# Editing a minibinder against a DUF4142 domain-containing protein

The starting design is a 63-residue minibinder with two helices, set against a DUF4142 domain-containing protein.

Target: MKRLLIASGFAIVLASSAFGQSAAEKTGVNSLIGVAPKTEDFVTEAAASDMFEIASSKLALERSDDATKTFAQQMITDHQKTTEEIKALVSAGKVKATIPTDMSKSERNMLDKLQKLQGDDFVKQYHSDQEEAHEAAVDLFKRYGDGGDNADLKAWAAKTRPALEHHLQMAKDLNK

Starting design: NELRRKIKRILRENQRELATLQEDLAEAIAAGGSSSIEEEIASIRADIIIVKIVIRILRRLLQ

The binder's first helix makes most of the polar contacts. Its Arg5, Lys6, Arg9, Arg12 and Arg16 face an acidic patch formed by target Glu132, Glu135 and Asp139, while its Glu17 and Asp24 pair with target Lys26 and Lys105. Binder Ile10 rests on target Gly28 and Leu32. The second helix lays hydrophobic side chains against target Phe10, Phe19, Thr27 and Leu32.

All structures and binding changes here come from computation, not laboratory measurement. Each variant is built on and compared with the baseline, the best design so far, and its edits are kept only if it ranks better.

## 1. What does E23L/I50V/I57R do to binding?

Prediction: Binding is weaker. Binder Leu23 loses the glutamate's faint contact with target Asn109, while Val50 and Arg57 still meet target Phe19 and Phe10. A smaller side chain and a new charge may suit this aromatic surface less well, but the contacts show no clear cause.

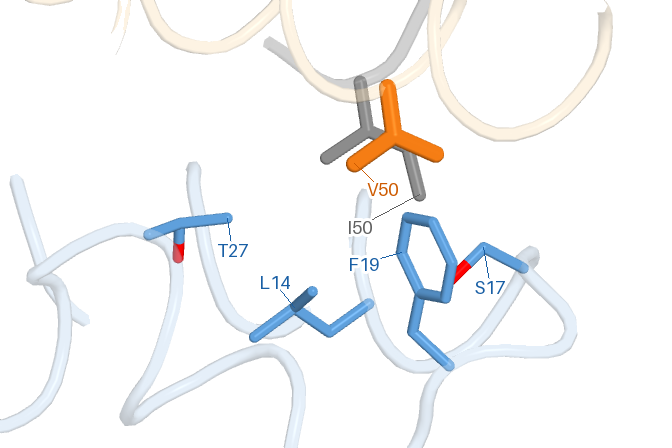
I50V near target Leu14, Phe19 and Thr27, with the old side chain gray, the new one orange and target residues blue. Only one of the repeated predictions is pictured each time, with dashes for its possible hydrogen bonds; the description keeps to bonds found in a majority of the models.

## 2. How does I48R/I53A/I57L compare with the baseline?

Prediction: It ranks about the same, so the baseline stays. The shorter Ala53 and differently branched Leu57 both let go of target Phe10, and binder position 48 has no lasting contact either way. Packing on Phe10 appears dispensable here.

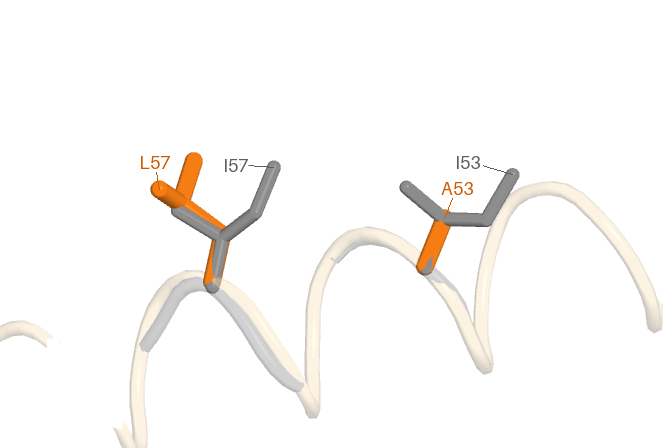
I57L and I53A, with the old binder overlaid on the new pose and no target residue near enough to draw.

## 3. What follows from R9M/D24W/V54Y?

Prediction: This variant ranks far worse, and no reliable complex emerges. Binder Arg9 lay across target Glu132, Glu135 and Ala136, Asp24 paired with target Lys105, and Val54 sat on target Thr27. Losing complementary charges could be responsible, as could crowding by the aromatic rings.

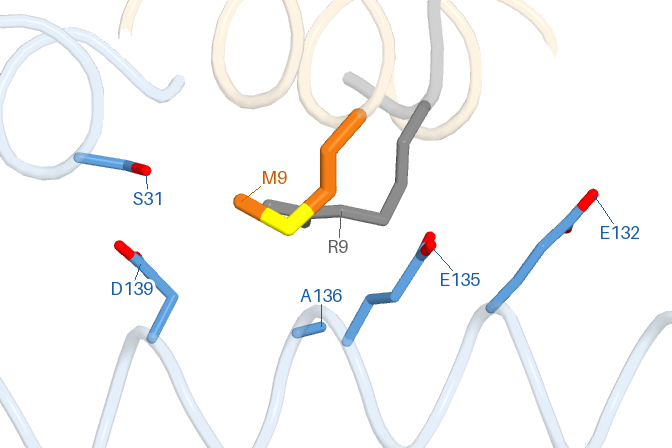
R9M beside target Glu132, Glu135, Ala136 and Asp139.

## 4. How does R5I/R9P/I57M fare?

Prediction: It underperforms in silico. Binder Ile5 cannot keep the salt bridge to target Glu135, Pro9 leaves the acidic patch, and Met57 trades target Phe10 for a brush with Val29. The binder shifts, and its Lys6 and Arg12 lose their salt bridges too. Proline, which lacks a backbone NH for helical hydrogen bonding, may add to the disruption.

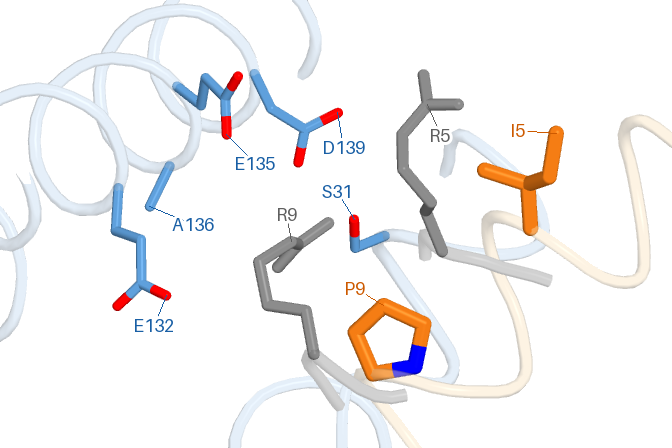
R9P and R5I near target Glu132, Glu135 and Asp139.

## 5. What is the effect of I10W/E17A/Q63I?

Prediction: The edits are predicted to weaken binding greatly, leaving the pose uncertain. Binder Ile10 fitted against target Gly28 and Leu32, where tryptophan may be too large. Alanine also cannot replace Glu17's salt bridge to target Lys26. Binder Gln63 had only grazed target Arg3.

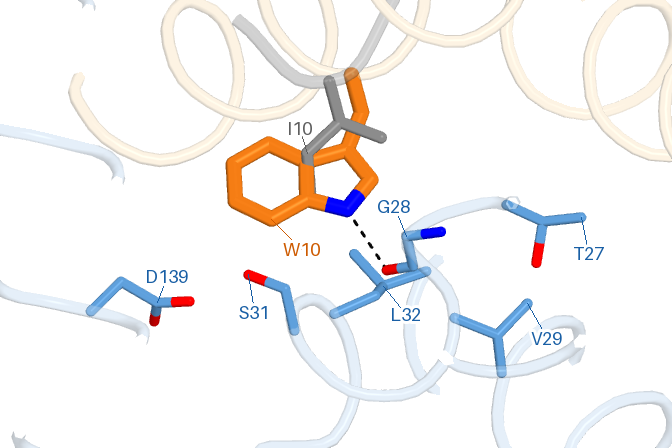
I10W beside target Gly28, Ser31 and Leu32.

## 6. Where does R9Q/R12A/I50V rank?

Prediction: It ranks far worse. Binder Gln9 only skims target Glu132 and Glu135, Ala12 loses the salt bridge to Glu132, and Val50 stays on target Phe19. Taking positive charge away from the acidic patch is the likeliest explanation, though no edit is tested alone.

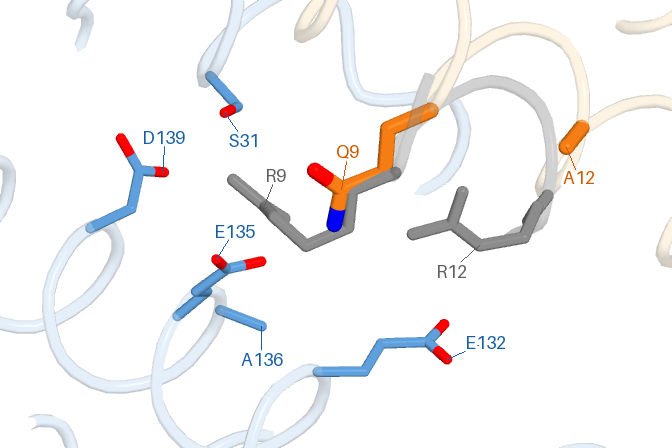
R9Q and R12A opposite target Glu132, Glu135 and Ala136.

## 7. What happens with I10S/R12K/A46K?

Prediction: Binding is much weaker, and the binder cannot be placed with confidence. Serine is small and polar, plausibly a poor substitute for binder Ile10 against target Gly28 and Leu32. Lys12 retains the charge that paired with target Glu132, and binder Ala46 had no stable contact, so suspicion falls mainly on Ser10.

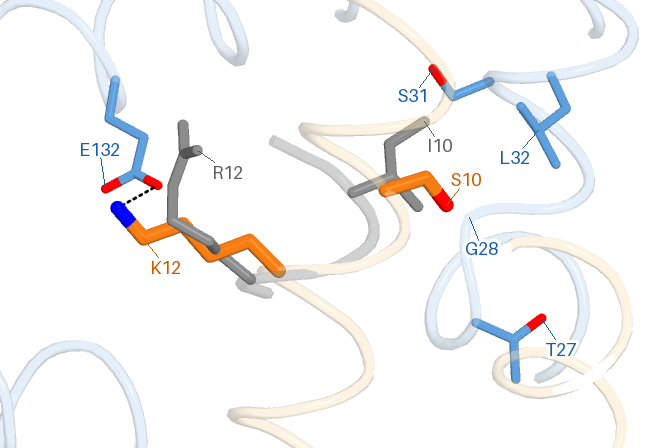
I10S and R12K near target Gly28, Leu32 and Glu132.

## 8. What does D47S/I48R/I57L do to binding?

Prediction: Binding is stronger, and this variant becomes the baseline. In a shifted pose, binder Ser47 settles against target Phe19, which Asp47 hardly reached, and binder Lys6 gains packing on target Ser31. Arg48 makes no lasting contact, and Leu57 releases target Phe10.

I48R and I57L also appeared in variant 2 without a gain. That points toward D47S, perhaps because a neutral side chain sits more easily beside an aromatic ring, but I53A in that variant clouds the comparison.

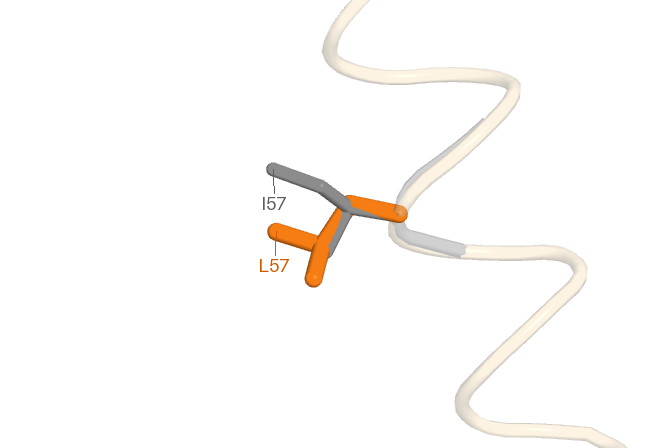
I57L, with the old binder overlaid on the new pose and no target residue within drawing range.

## 9. How does R5M/R16M/D24N fare?

Prediction: It underperforms by a wide margin in silico. Binder Met5 loses a faint contact with target Glu135, and Met16 gives up both target Met110 and the salt bridge to Glu132. Asn24, shaped like aspartate but uncharged, scarcely meets target Lys105. The pose moves and binder Arg12 also loses Glu132, suggesting that these charges help hold the first helix in place.

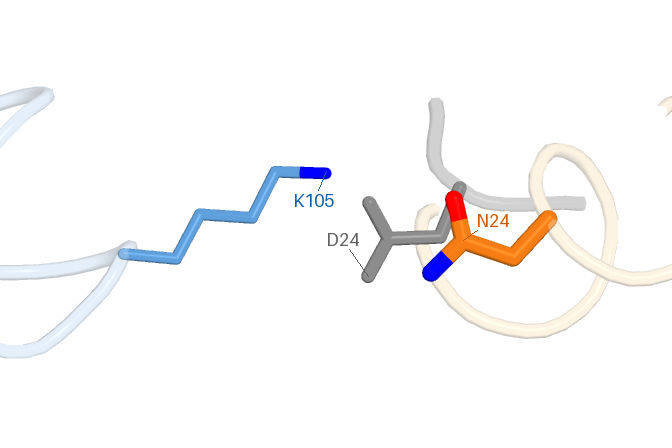
D24N beside target Lys105.

## 10. What follows from I7L/E27M/V54A?

Prediction: The variant ranks far worse and yields no dependable pose. Binder Ile7 only brushed target Leu32, and binder Glu27 had no regular partner. Val54 rested on target Thr27, so alanine may leave a gap, though the earlier contacts do little to explain so large a drop.

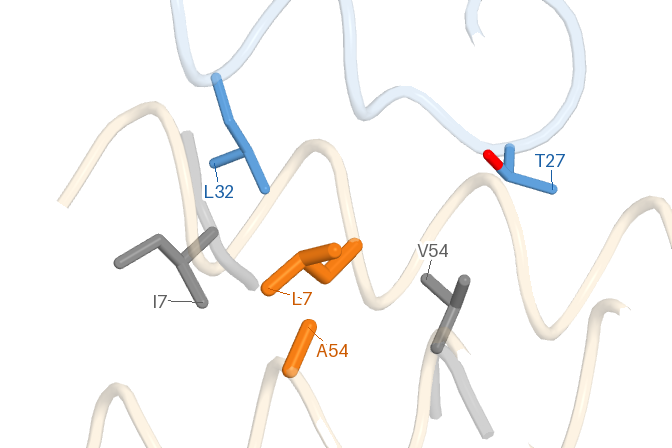
I7L and V54A near target Leu32 and Thr27, with the variant overlaid on the earlier pose.

## 11. How does D24Q/S43L/S47V compare with the baseline?

Prediction: Binding is weaker. Binder Leu43 moves from the edge of target Ala18 onto Phe19, Val47 stays on Phe19, and the shifted second helix picks up target Phe10. Gln24 lies against target Lys105 but cannot form a salt bridge. The lost charge pair may outweigh the added hydrophobic packing.

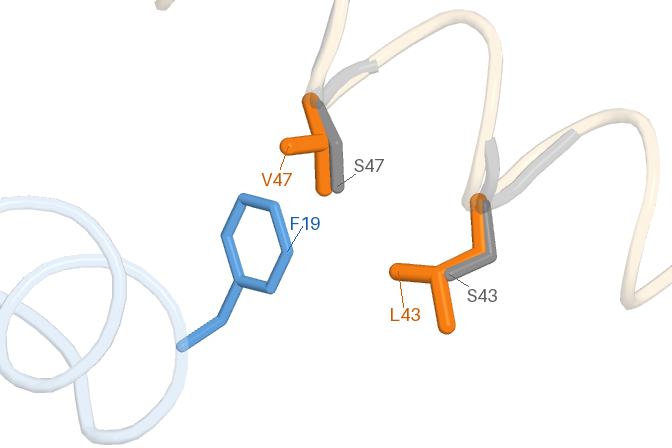
S47V and S43L beside target Phe19, with the old binder overlaid on the new pose.

## 12. What is the effect of K6E/E17P/E27A?

Prediction: These edits are predicted to weaken binding sharply, with no trustworthy pose. Binder Lys6 hydrogen-bonded to the backbone of target Ser31 and paired with Asp139, which would probably repel a glutamate. Pro17 removes the charge that met target Lys26 and may bend the helix. Binder Glu27 had no contact to lose.

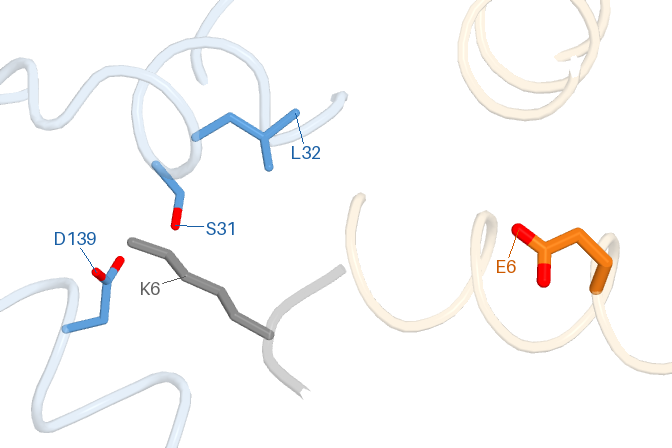
K6E near target Ser31, Leu32 and Asp139, with the variant overlaid on the earlier pose.

## 13. Where does I7V/I10F/S47V rank?

Prediction: It ranks far worse, and its placement is unresolved. Binder Ile7 and Ser47 had touched target Leu32 and Phe19, and Ile10 had fitted against Gly28 and Leu32. Phenylalanine joins tryptophan and serine as replacements at position 10 in variants without a reliable pose. This site may need isoleucine's size and shape, though other edits accompany each case.

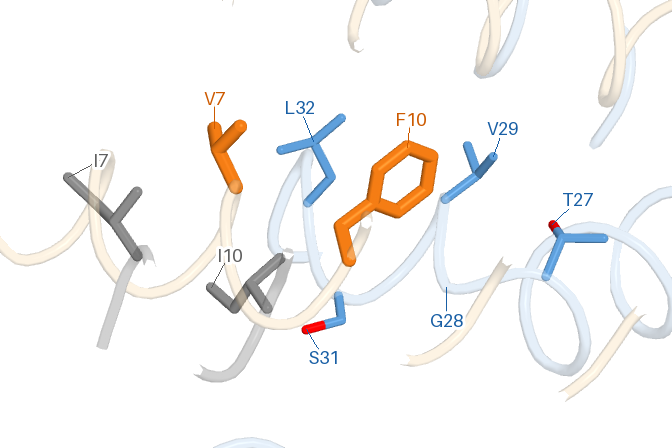
I10F and I7V near target Gly28, Ser31 and Leu32.

## 14. What happens with K6A/R16I/E27D?

Prediction: Binding is much weaker. Binder Ala6 loses target Ser31 and Asp139, while Ile16 exchanges target Glu132 and Met110 for packing on Lys105 and Ser106. Asp27 remains without a partner. As the pose shifts, binder Asp24 also separates from target Lys105. Nonpolar contact seems a poor substitute for these salt bridges.

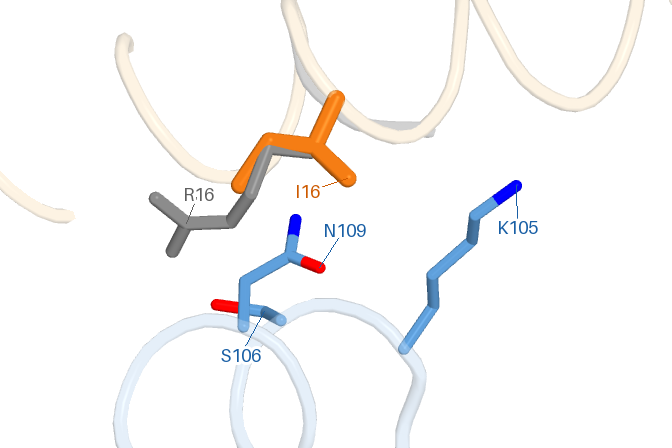
R16I near target Lys105, Ser106 and Asn109, with the old binder overlaid on the new pose.

## 15. What does T20V/I50Q/R60Y do to binding?

Prediction: Binding is stronger, and the edits are carried into a new baseline. Binder Val20 swaps threonine's hydroxyl for a methyl and extends its packing from target Lys105 to Ser106. Gln50 lies on target Phe19, which Ile50 had come to touch only lightly. Tyr60 rests against target Arg3, where Arg60 had no stable contact, and an aromatic ring plausibly suits that positive neighbor better.

The pose shifts, bringing binder Val54 onto Phe19, while binder Asp24 loses its packing on Lys105 but keeps the salt bridge. No single edit can be given the credit.

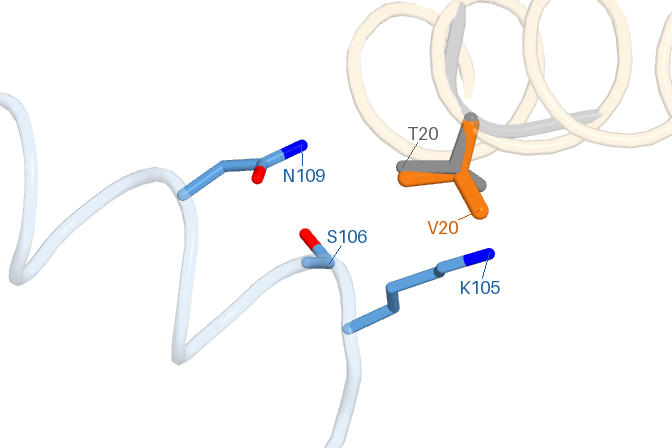
T20V beside target Lys105, Ser106 and Asn109, with the old binder overlaid on the new pose.

## 16. How does I7P/R9E/E23R fare?

Prediction: It underperforms badly in silico, with no credible pose. Glu9 puts a negative charge where binder Arg9 faced target Glu132 and Glu135, so repulsion is likely. Pro7 may distort the helix near target Leu32, and binder Glu23 had only skimmed target Asn109.

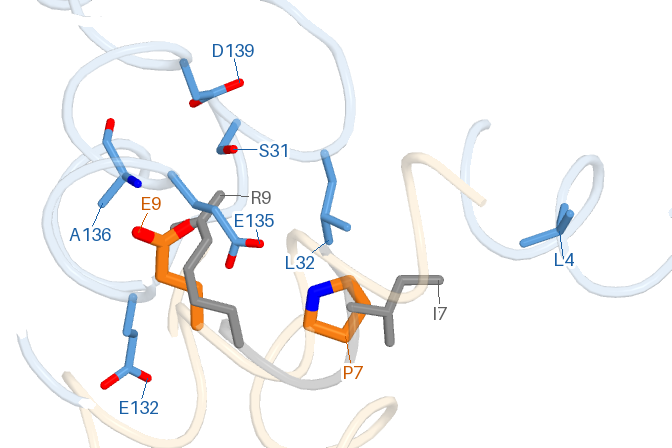
R9E and I7P near target Leu32, Glu132 and Glu135, with the variant overlaid on the earlier pose.

## The best design and what the target wants

Variant 15 is the best design, carrying T20V/D47S/I48R/I50Q/I57L/R60Y. Its predicted binding is much stronger than the starting design's, and its interface is modelled with confidence.

Final design: NELRRKIKRILRENQRELAVLQEDLAEAIAAGGSSSIEEEIASIRASRIQVKIVIRLLRYLLQ

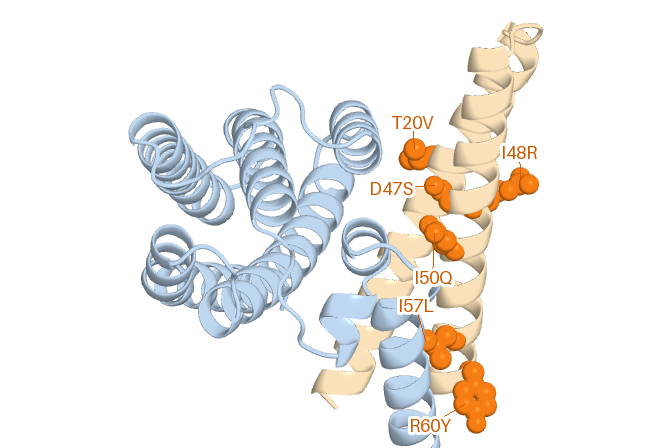
The whole final complex, with the target pale blue, the binder pale orange and side chains that differ from the start as orange spheres.

The predictions favor long, positive side chains at binder positions 5, 6, 9, 12 and 16, facing target Glu132, Glu135 and Asp139. They favor acids at 17 and 24, opposite target Lys26 and Lys105, and isoleucine at 10, against Gly28 and Leu32. Binder Asn14 hydrogen-bonds to the backbone of target Thr27, though it was never varied.

Around those anchors, the favored design uses uncharged packing: binder Val20 on target Lys105 and Ser106, Gln50 and Val54 on Phe19, Leu57 on Ala7, and Tyr60 on Arg3. It also has neutral serine at 47, while contact with target Phe10 appears optional.

Because the edits came in groups, advice on any one position is an inference. The predictions argue against neutralizing or reversing the paired charges, placing proline in the first helix, or making positions 10 and 54 markedly larger or smaller.